A cysteine in a loop, just ahead of a helix that carries a second cysteine, marks the binding site on this HMA (heavy-metal-associated) domain-containing protein from Actinomycetota. The binder is a miniprotein of 85 residues. Every structure and outcome described here is a prediction from modelled complexes, not a measurement.

Target sequence: MSTSFVVEEAGCESCAALVRESLEPLGTVESVEIDEAADVSRVVLSGAVTEAEVGAALAEASEGVGHAYRVRPGSWSD

Starting binder: QLHVNSARVAWIDKNGVPHTVTITITQKRPSRKALRLLANADAILKEAAKERASRDEMRELAEELIEDMRKELAGEGPTITLNIN

Backbone model:
Amino acid sequence: MSTSFVVEEAGCESCAALVRESLEPLGTVESVEIDEAADVSRVVLSGAVTEAEVGAALAEASEGVGHAYRVRPGSWSD
Amino acid sequence: QLHVNSARVAWIDKNGVPHTVTITITQKRPSRKALRLLANADAILKEAAKERASRDEMRELAEELIEDMRKELAGEGPTITLNIN
Repeated sequence: MSTSFVVEEAGCESCAALVRESLEPLGTVESVEIDEAADVSRVVLSGAVTEAEVGAALAEASEGVGHAYRVRPGSWSD
Repeated sequence: QLHVNSARVAWIDKNGVPHTVTITITQKRPSRKALRLLANADAILKEAAKERASRDEMRELAEELIEDMRKELAGEGPTITLNIN
């Protein structure tokens, strides 16, 4: 079962790496694709995961890095 | 094996001239601290880009960020480079 979503404010390489690291405990990160122009990362994740769990992990990853990583409203697709 | 991470920002200055700035950290070991510093630098550079900073203003800012990164990563042996067009 694959889940996809868009992470806002995560269009840099280091952002994508931090996002990937923060999500690895929740499931298998299948891909993280950077869209620099849109300043987002597009994530595909597998495993039994909820939007709330992802949101909490992203909030933790964004502490002190000048980005507010969050799931783009309406982008969650499972 | 070398770990290469970067922060890259493209912007247009007040004269309509396009530029890019890239800060690259190369290390022998993965470093969450380096990733966090680059993510923070990306945010700061993007804010200056929204203000349509000149190339020289952006270079000065990037050099300050790099100096801070060198201090924060002291003991980790990073190579930090700047490319600005």

The binder initially meets the target mainly through its first helix. Binder Arg32, Leu35 and Arg36 lie against the target helix bearing Ser14, Ala17, Leu18 and Glu21. Binder residues 36 to 43 follow the target loop from Glu63 to His67, with Asp42 also touching the loop cysteine, Cys12, while binder Lys46 pairs with target Asp39. From the first strand, binder Ser6 hydrogen-bonds to target Glu13. Each variant is compared with the reference, the best design up to that point.

## Variant 1: position 36

The binder bearing p.Arg36Phe is predicted to engage the target less tightly than the reference does. The helix arginine lies against target Leu18 and Val65 and hydrogen-bonds to the Glu63 backbone. Phenylalanine keeps only the Val65 contact, and binder Asn40 shifts its hydrogen bond from target Val65 to Gly66. The ring presumably cannot replace a long side chain with a donor at its tip.

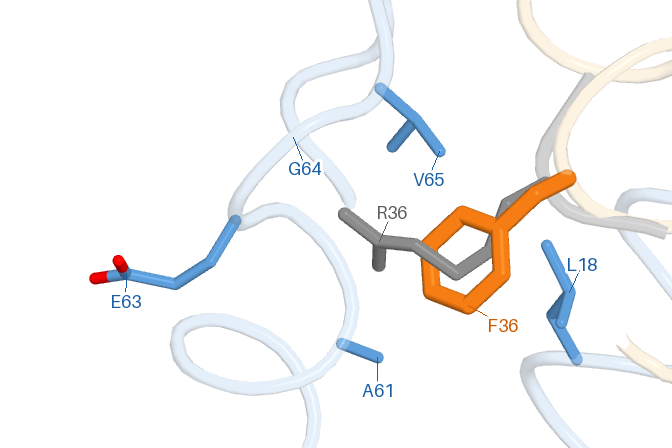
The p.Arg36Phe site near target Leu18, Glu63 and Val65, with the old side chain gray, the new one orange and target residues blue. Only one of the repeated predictions is pictured each time, with dashes for its possible hydrogen bonds; a bond that most other predictions lack is treated as absent in the text.

## Variant 2: position 8

When p.Arg8Tyr is introduced, predicted affinity for the target holds about steady. The arginine, in the first strand, only grazes target Glu36, whereas tyrosine rests against it. The added contact brings no evident benefit, and the reference stands.

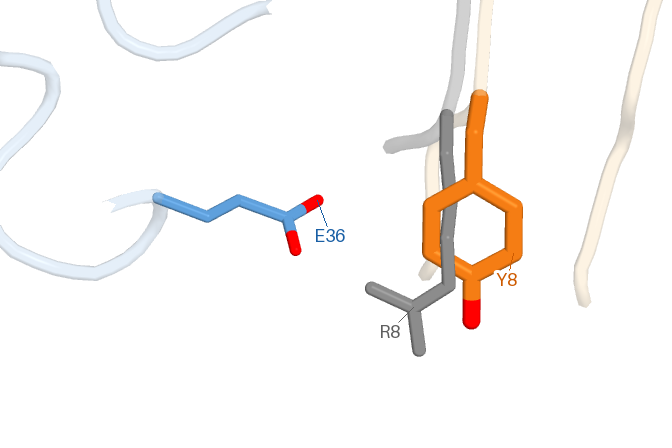
Binder p.Arg8Tyr beside target Glu36.

## Variant 3: position 8

The likely effect of p.Arg8Lys is that binding gets neither stronger nor weaker. Lysine keeps the positive charge but has no lasting contact with the target, while binder Arg36 gains a hydrogen bond to the backbone of target Ala61. Position 8 seems to contribute little in this setting, and arginine stays.

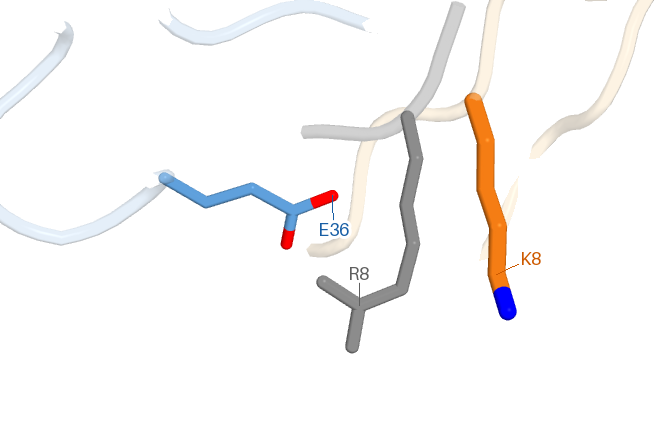
Binder p.Arg8Lys with target Glu36.

## Variant 4: positions 32 and 36

Predicted affinity after p.Arg32Lys/p.Arg36Ala stands below that of the reference. Lys32 still touches target Leu18 but lacks the arginine's salt bridge to Glu21. Ala36 scarcely reaches target Leu18 and Val65, and its methyl group cannot hydrogen-bond to Glu63. Either loss could explain the decline, since both helix positions change together.

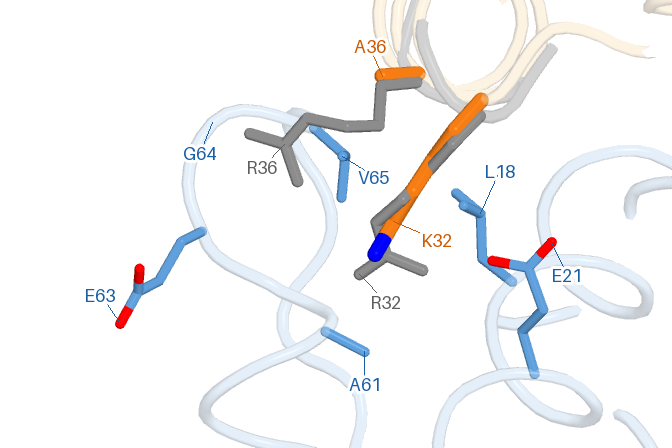
Binder p.Arg32Lys/p.Arg36Ala facing target Leu18, Glu21, Glu63 and Val65.

## Variant 5: positions 6 and 42

With p.Ser6Lys/p.Asp42Tyr in place, the binder is predicted to underperform the reference by a wide margin. Lys6 hydrogen-bonds to target Glu13 through its own backbone. Tyr42 lies against target Cys12 and His67 but lacks the aspartate's hydrogen bond to the histidine, and the salt bridge from binder Lys46 to target Asp39 disappears. A bulky ring may disturb this polar corner, although the two mutations cannot be separated.

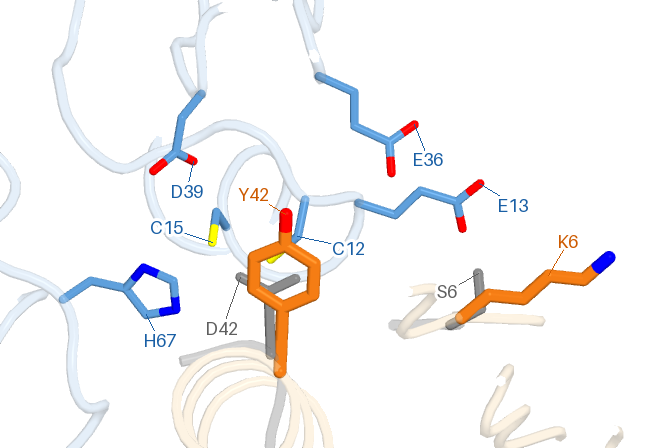
Binder p.Ser6Lys/p.Asp42Tyr among target Cys12, Glu13, Asp39 and His67.

## Variant 6: position 46

After p.Lys46Glu, predicted affinity for the target is sharply reduced. The helix lysine's salt bridge to target Asp39 is lost, and glutamate merely brushes target His67. Binder Asp42 also loses its hydrogen bond to His67, and binder Leu35 its contact with target Ser14. New contacts from binder Arg36 to target Glu60 and Ala61 do not compensate. Replacing attraction to Asp39 with repulsion probably unsettles the wider interface.

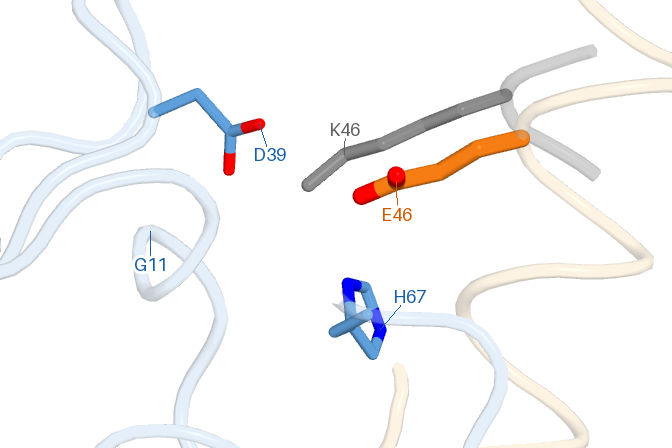
Binder p.Lys46Glu near target Asp39 and His67.

## Variant 7: position 40

The binder bearing p.Asn40Val is expected to engage the target about as tightly as the reference does. Both residues touch target Val65 from the binder helix, but the backbone-to-backbone hydrogen bond with that residue is absent in the variant. The bond may be dispensable, or offset by nonpolar contact between the valines. Asparagine is retained.

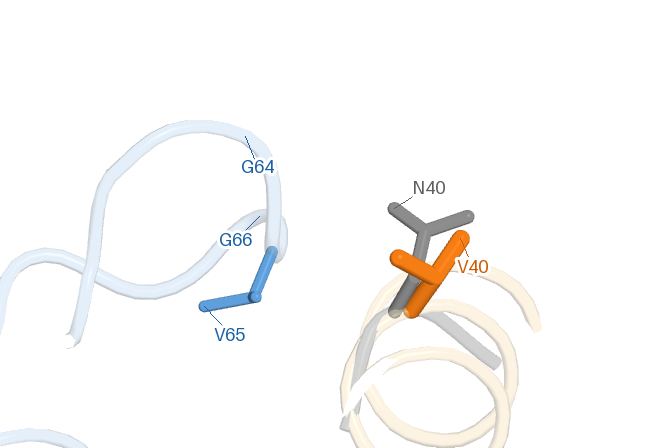
Binder p.Asn40Val beside target Gly64, Val65 and Gly66.

## Variant 8: positions 36 and 39

When p.Arg36His/p.Ala39Leu is introduced, predicted affinity falls steeply. The model cannot place this binder reliably, so its new contacts are unknown. In the reference, binder Ala39 touches target Val65 and hydrogen-bonds through its backbone to His67, a close approach that leucine might obstruct. Histidine may also be too short to reach the target Glu63 backbone as Arg36 does. Neither explanation is tested alone here.

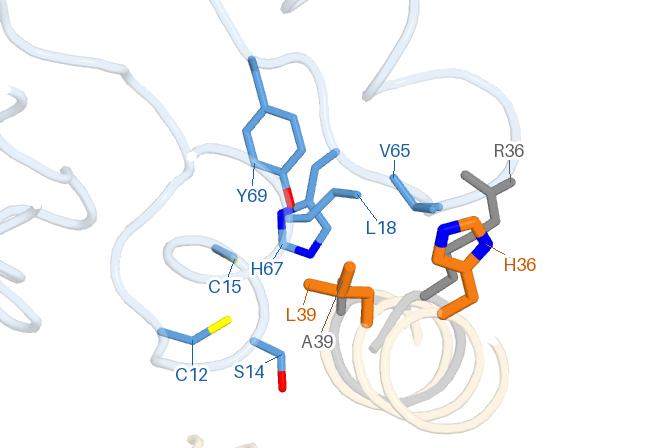
Binder p.Arg36His/p.Ala39Leu with target Leu18, Val65 and His67.

## Variant 9: positions 32 and 42

The likely effect of p.Arg32Lys/p.Asp42Asn is that binding gets weaker. Lys32 again touches target Leu18 without bridging to Glu21. Asn42 stays against target Cys12 but loses the hydrogen bond to His67. Asparagine is close to aspartate in size, so the histidine may prefer a charged acceptor, though the missing salt bridge could equally account for the decline.

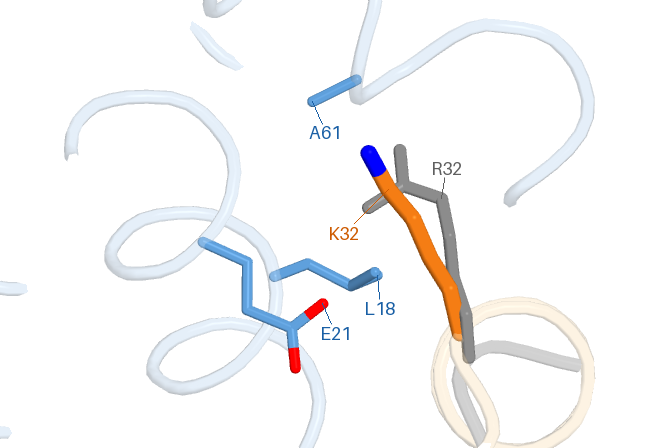
Binder p.Arg32Lys near target Leu18, Glu21 and Ala61.

## Variant 10: position 35

Predicted affinity after p.Leu35Val stands above that of the reference. Leucine lies against Ser14, Ala17 and Leu18 of the target helix, and valine keeps Ser14 and Leu18 while giving up Ala17. The contacts alone do not explain the gain, though a shorter nonpolar side chain may let the helices settle together more comfortably. This variant becomes the reference.

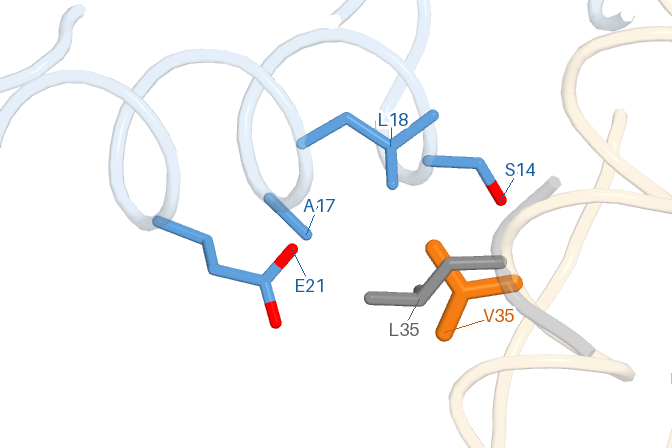
Binder p.Leu35Val against target Ser14, Ala17 and Leu18.

## Variant 11: positions 7 and 10

With p.Ala7Asn/p.Ala10Arg in place, the binder is predicted to outbind the reference. Neither alanine, both in the first strand, has a persistent target contact. Asn7 touches target Cys12 and hydrogen-bonds to the backbones of Glu13 and Ser14 and to the Ser14 side chain. An amide suits the start of a helix, where backbone groups lack their usual partners.

Arg10 forms a salt bridge with target Glu36, and binder Arg8 now rests against the same residue, while binder Ser6 loses a backbone hydrogen bond to target Glu13. Either mutation may contribute, and both are carried into the new reference alongside Val35.

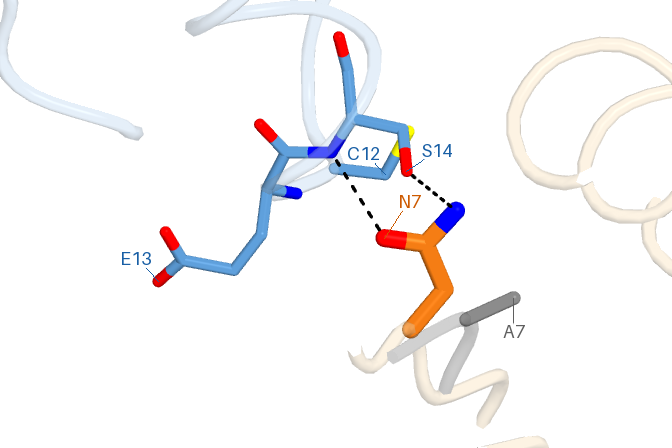
Binder p.Ala7Asn beside target Cys12, Glu13 and Ser14.

## Variant 12: position 39

After p.Ala39Gln, predicted affinity for the target is greatly reduced. The alanine's backbone hydrogen-bonds to target His67, whereas the glutamine variant yields no trustworthy arrangement of the complex. Together with the leucine-containing variant 8, this suggests that there is little room here for a larger side chain, polar or nonpolar.

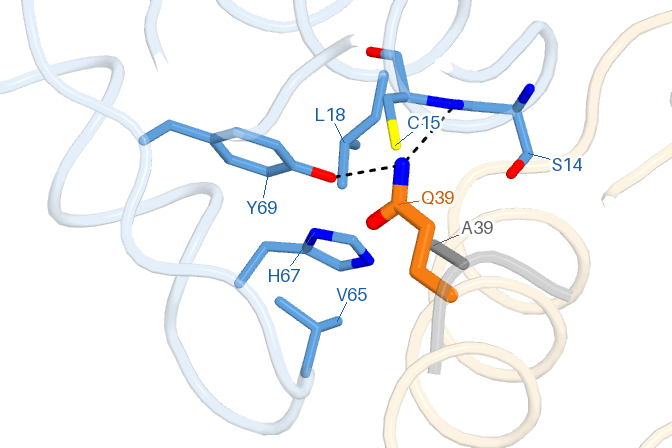
Binder p.Ala39Gln among target Ser14, Cys15, Leu18, Val65 and His67.

## Variant 13: positions 43 and 46

The binder bearing p.Ala43Leu/p.Lys46His is predicted to engage the target far less tightly than the reference does. Ala43 sits against target Gly66 and His67, but leucine keeps only Gly66. His46, shorter than lysine and mostly uncharged, loses target Asp39 and finds no other stable partner. Binder Asn7, Arg8 and Asn40 also lose interactions, with target Glu13, Glu36 and Val65 respectively. The lost salt bridge recalls variant 6, but crowding by leucine may contribute too.

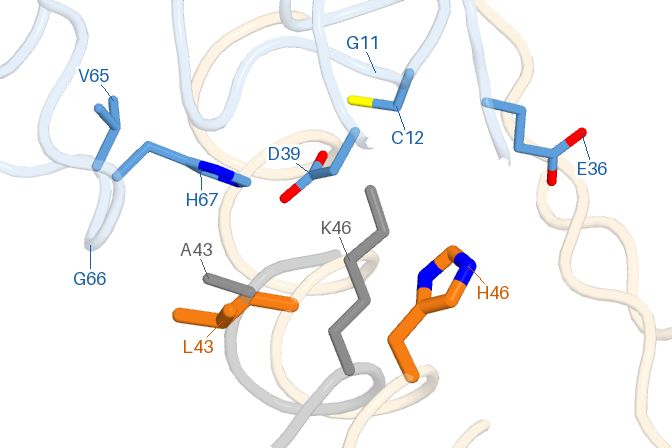
Binder p.Ala43Leu/p.Lys46His near target Asp39, Gly66 and His67.

## Variant 14: position 40

When p.Asn40Glu is introduced, predicted affinity holds roughly level. Like valine before it, glutamate keeps contact with target Val65 and loses the backbone hydrogen bond. A negative charge appears to be tolerated here, and the reference is unchanged.

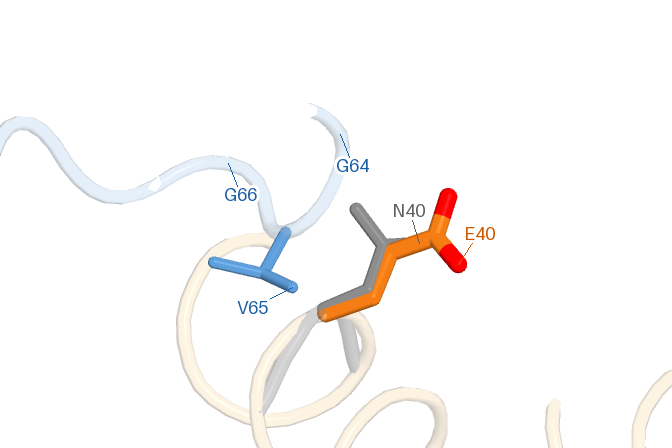
Binder p.Asn40Glu beside target Gly64, Val65 and Gly66.

## Variant 15: position 40

The likely effect of p.Asn40Arg is that binding stays about the same. Arginine also touches target Val65 without the backbone hydrogen bond, and binder Arg8 ceases to rest against target Glu36. Since nonpolar, acidic and basic replacements fare alike, side-chain identity seems to matter little at position 40. Asparagine stays.

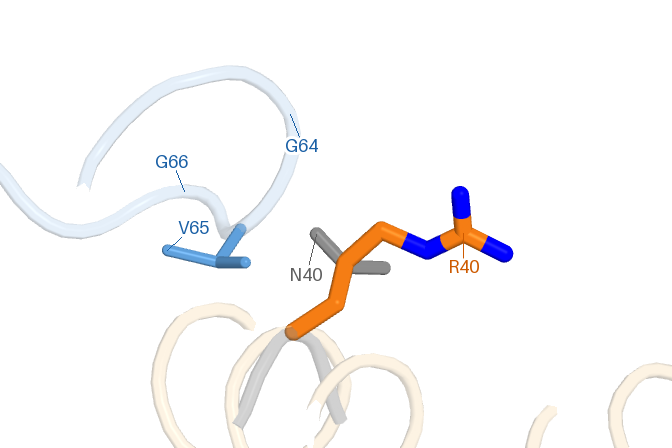
Binder p.Asn40Arg alongside target Gly64, Val65 and Gly66.

## Variant 16: position 7

Predicted affinity after p.Asn7Phe stands below that of the reference. Phenylalanine makes only glancing contact with target Cys12 and has no polar group to maintain the hydrogen bonds to Glu13 and Ser14. This supports a role for the amide of Asn7, though the ring's bulk may carry its own cost.

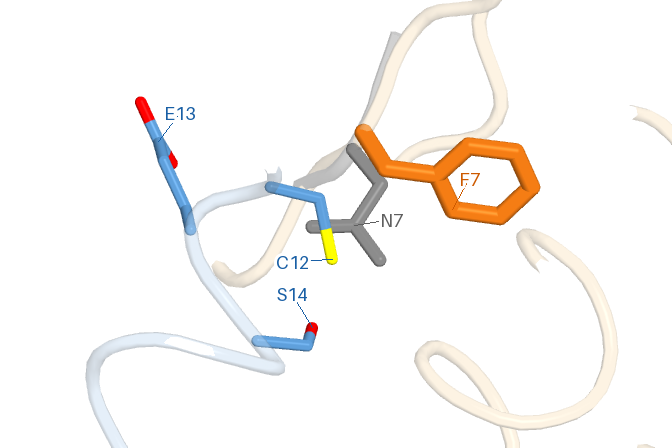
Binder p.Asn7Phe near target Cys12, Glu13 and Ser14.

## Variant 17: position 32

With p.Arg32Lys in place, the binder is predicted to roughly match the reference. Both side chains lie against target Glu21 and form a salt bridge with it, so either cation appears adequate, and arginine is kept. This hints that the accompanying mutations mattered in variants 4 and 9. The inference is uncertain, because lysine failed to form the bridge in that earlier background.

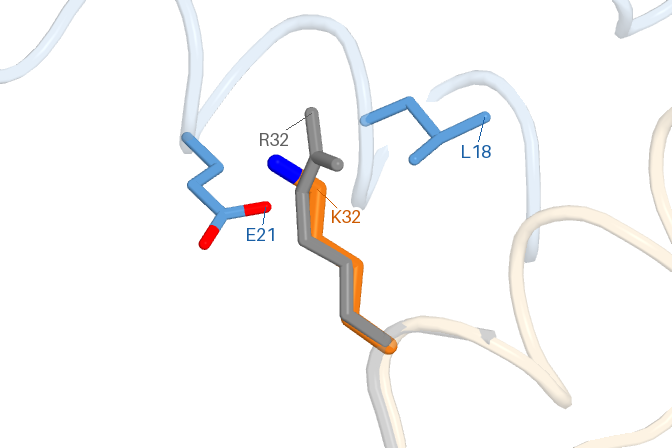
Binder p.Arg32Lys facing target Leu18 and Glu21.

## The resulting design

The best design overall is variant 11, which carries p.Ala7Asn/p.Ala10Arg/p.Leu35Val. Its predicted binding is far stronger than that of the starting binder, and its interface is modelled with confidence. In this complex, binder Arg8 joins Arg10 in forming a salt bridge to target Glu36.

Final binder: QLHVNSNRVRWIDKNGVPHTVTITITQKRPSRKAVRLLANADAILKEAAKERASRDEMRELAEELIEDMRKELAGEGPTITLNIN

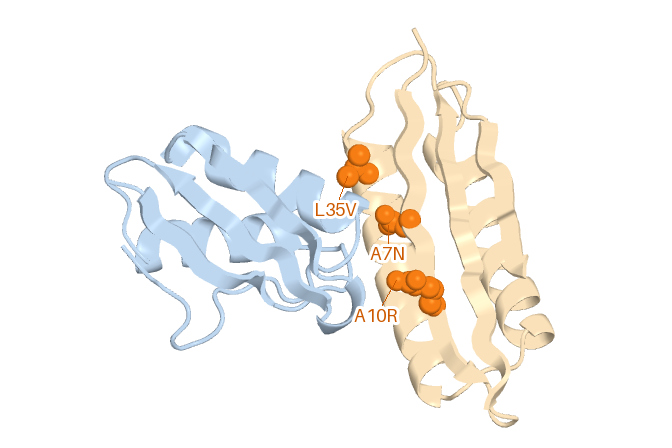
The whole final complex, with the target pale blue, the binder pale orange and the side chains that differ from the start as orange spheres.

## What the target wants

The predictions favor a binder helix that fits closely against the target and meets its acidic residues with positive charges. The clearest requirements are a small residue at binder position 39, whose backbone bonds to target His67, and lysine at 46, opposite target Asp39. Arginine is favored at 36, where it spans target Leu18 and Val65 and reaches the Glu63 backbone, and valine is preferred to leucine at 35. Either arginine or lysine can pair with target Glu21 from position 32. Aspartate at 42 and alanine at 43, both beside target His67, are worth keeping, although they were only changed together with other residues.

On the binder strand, the predictions favor asparagine at 7 for hydrogen bonding to target Glu13 and Ser14. Arginine at 10 complements target Glu36, though its separate contribution is untested. Position 40 tolerates varied side chains, as did position 8 in the starting design. The changes to avoid are added bulk at 39, loss of the positive charge at 46, and phenylalanine in place of the hydrogen-bonding residues at 7 and 36.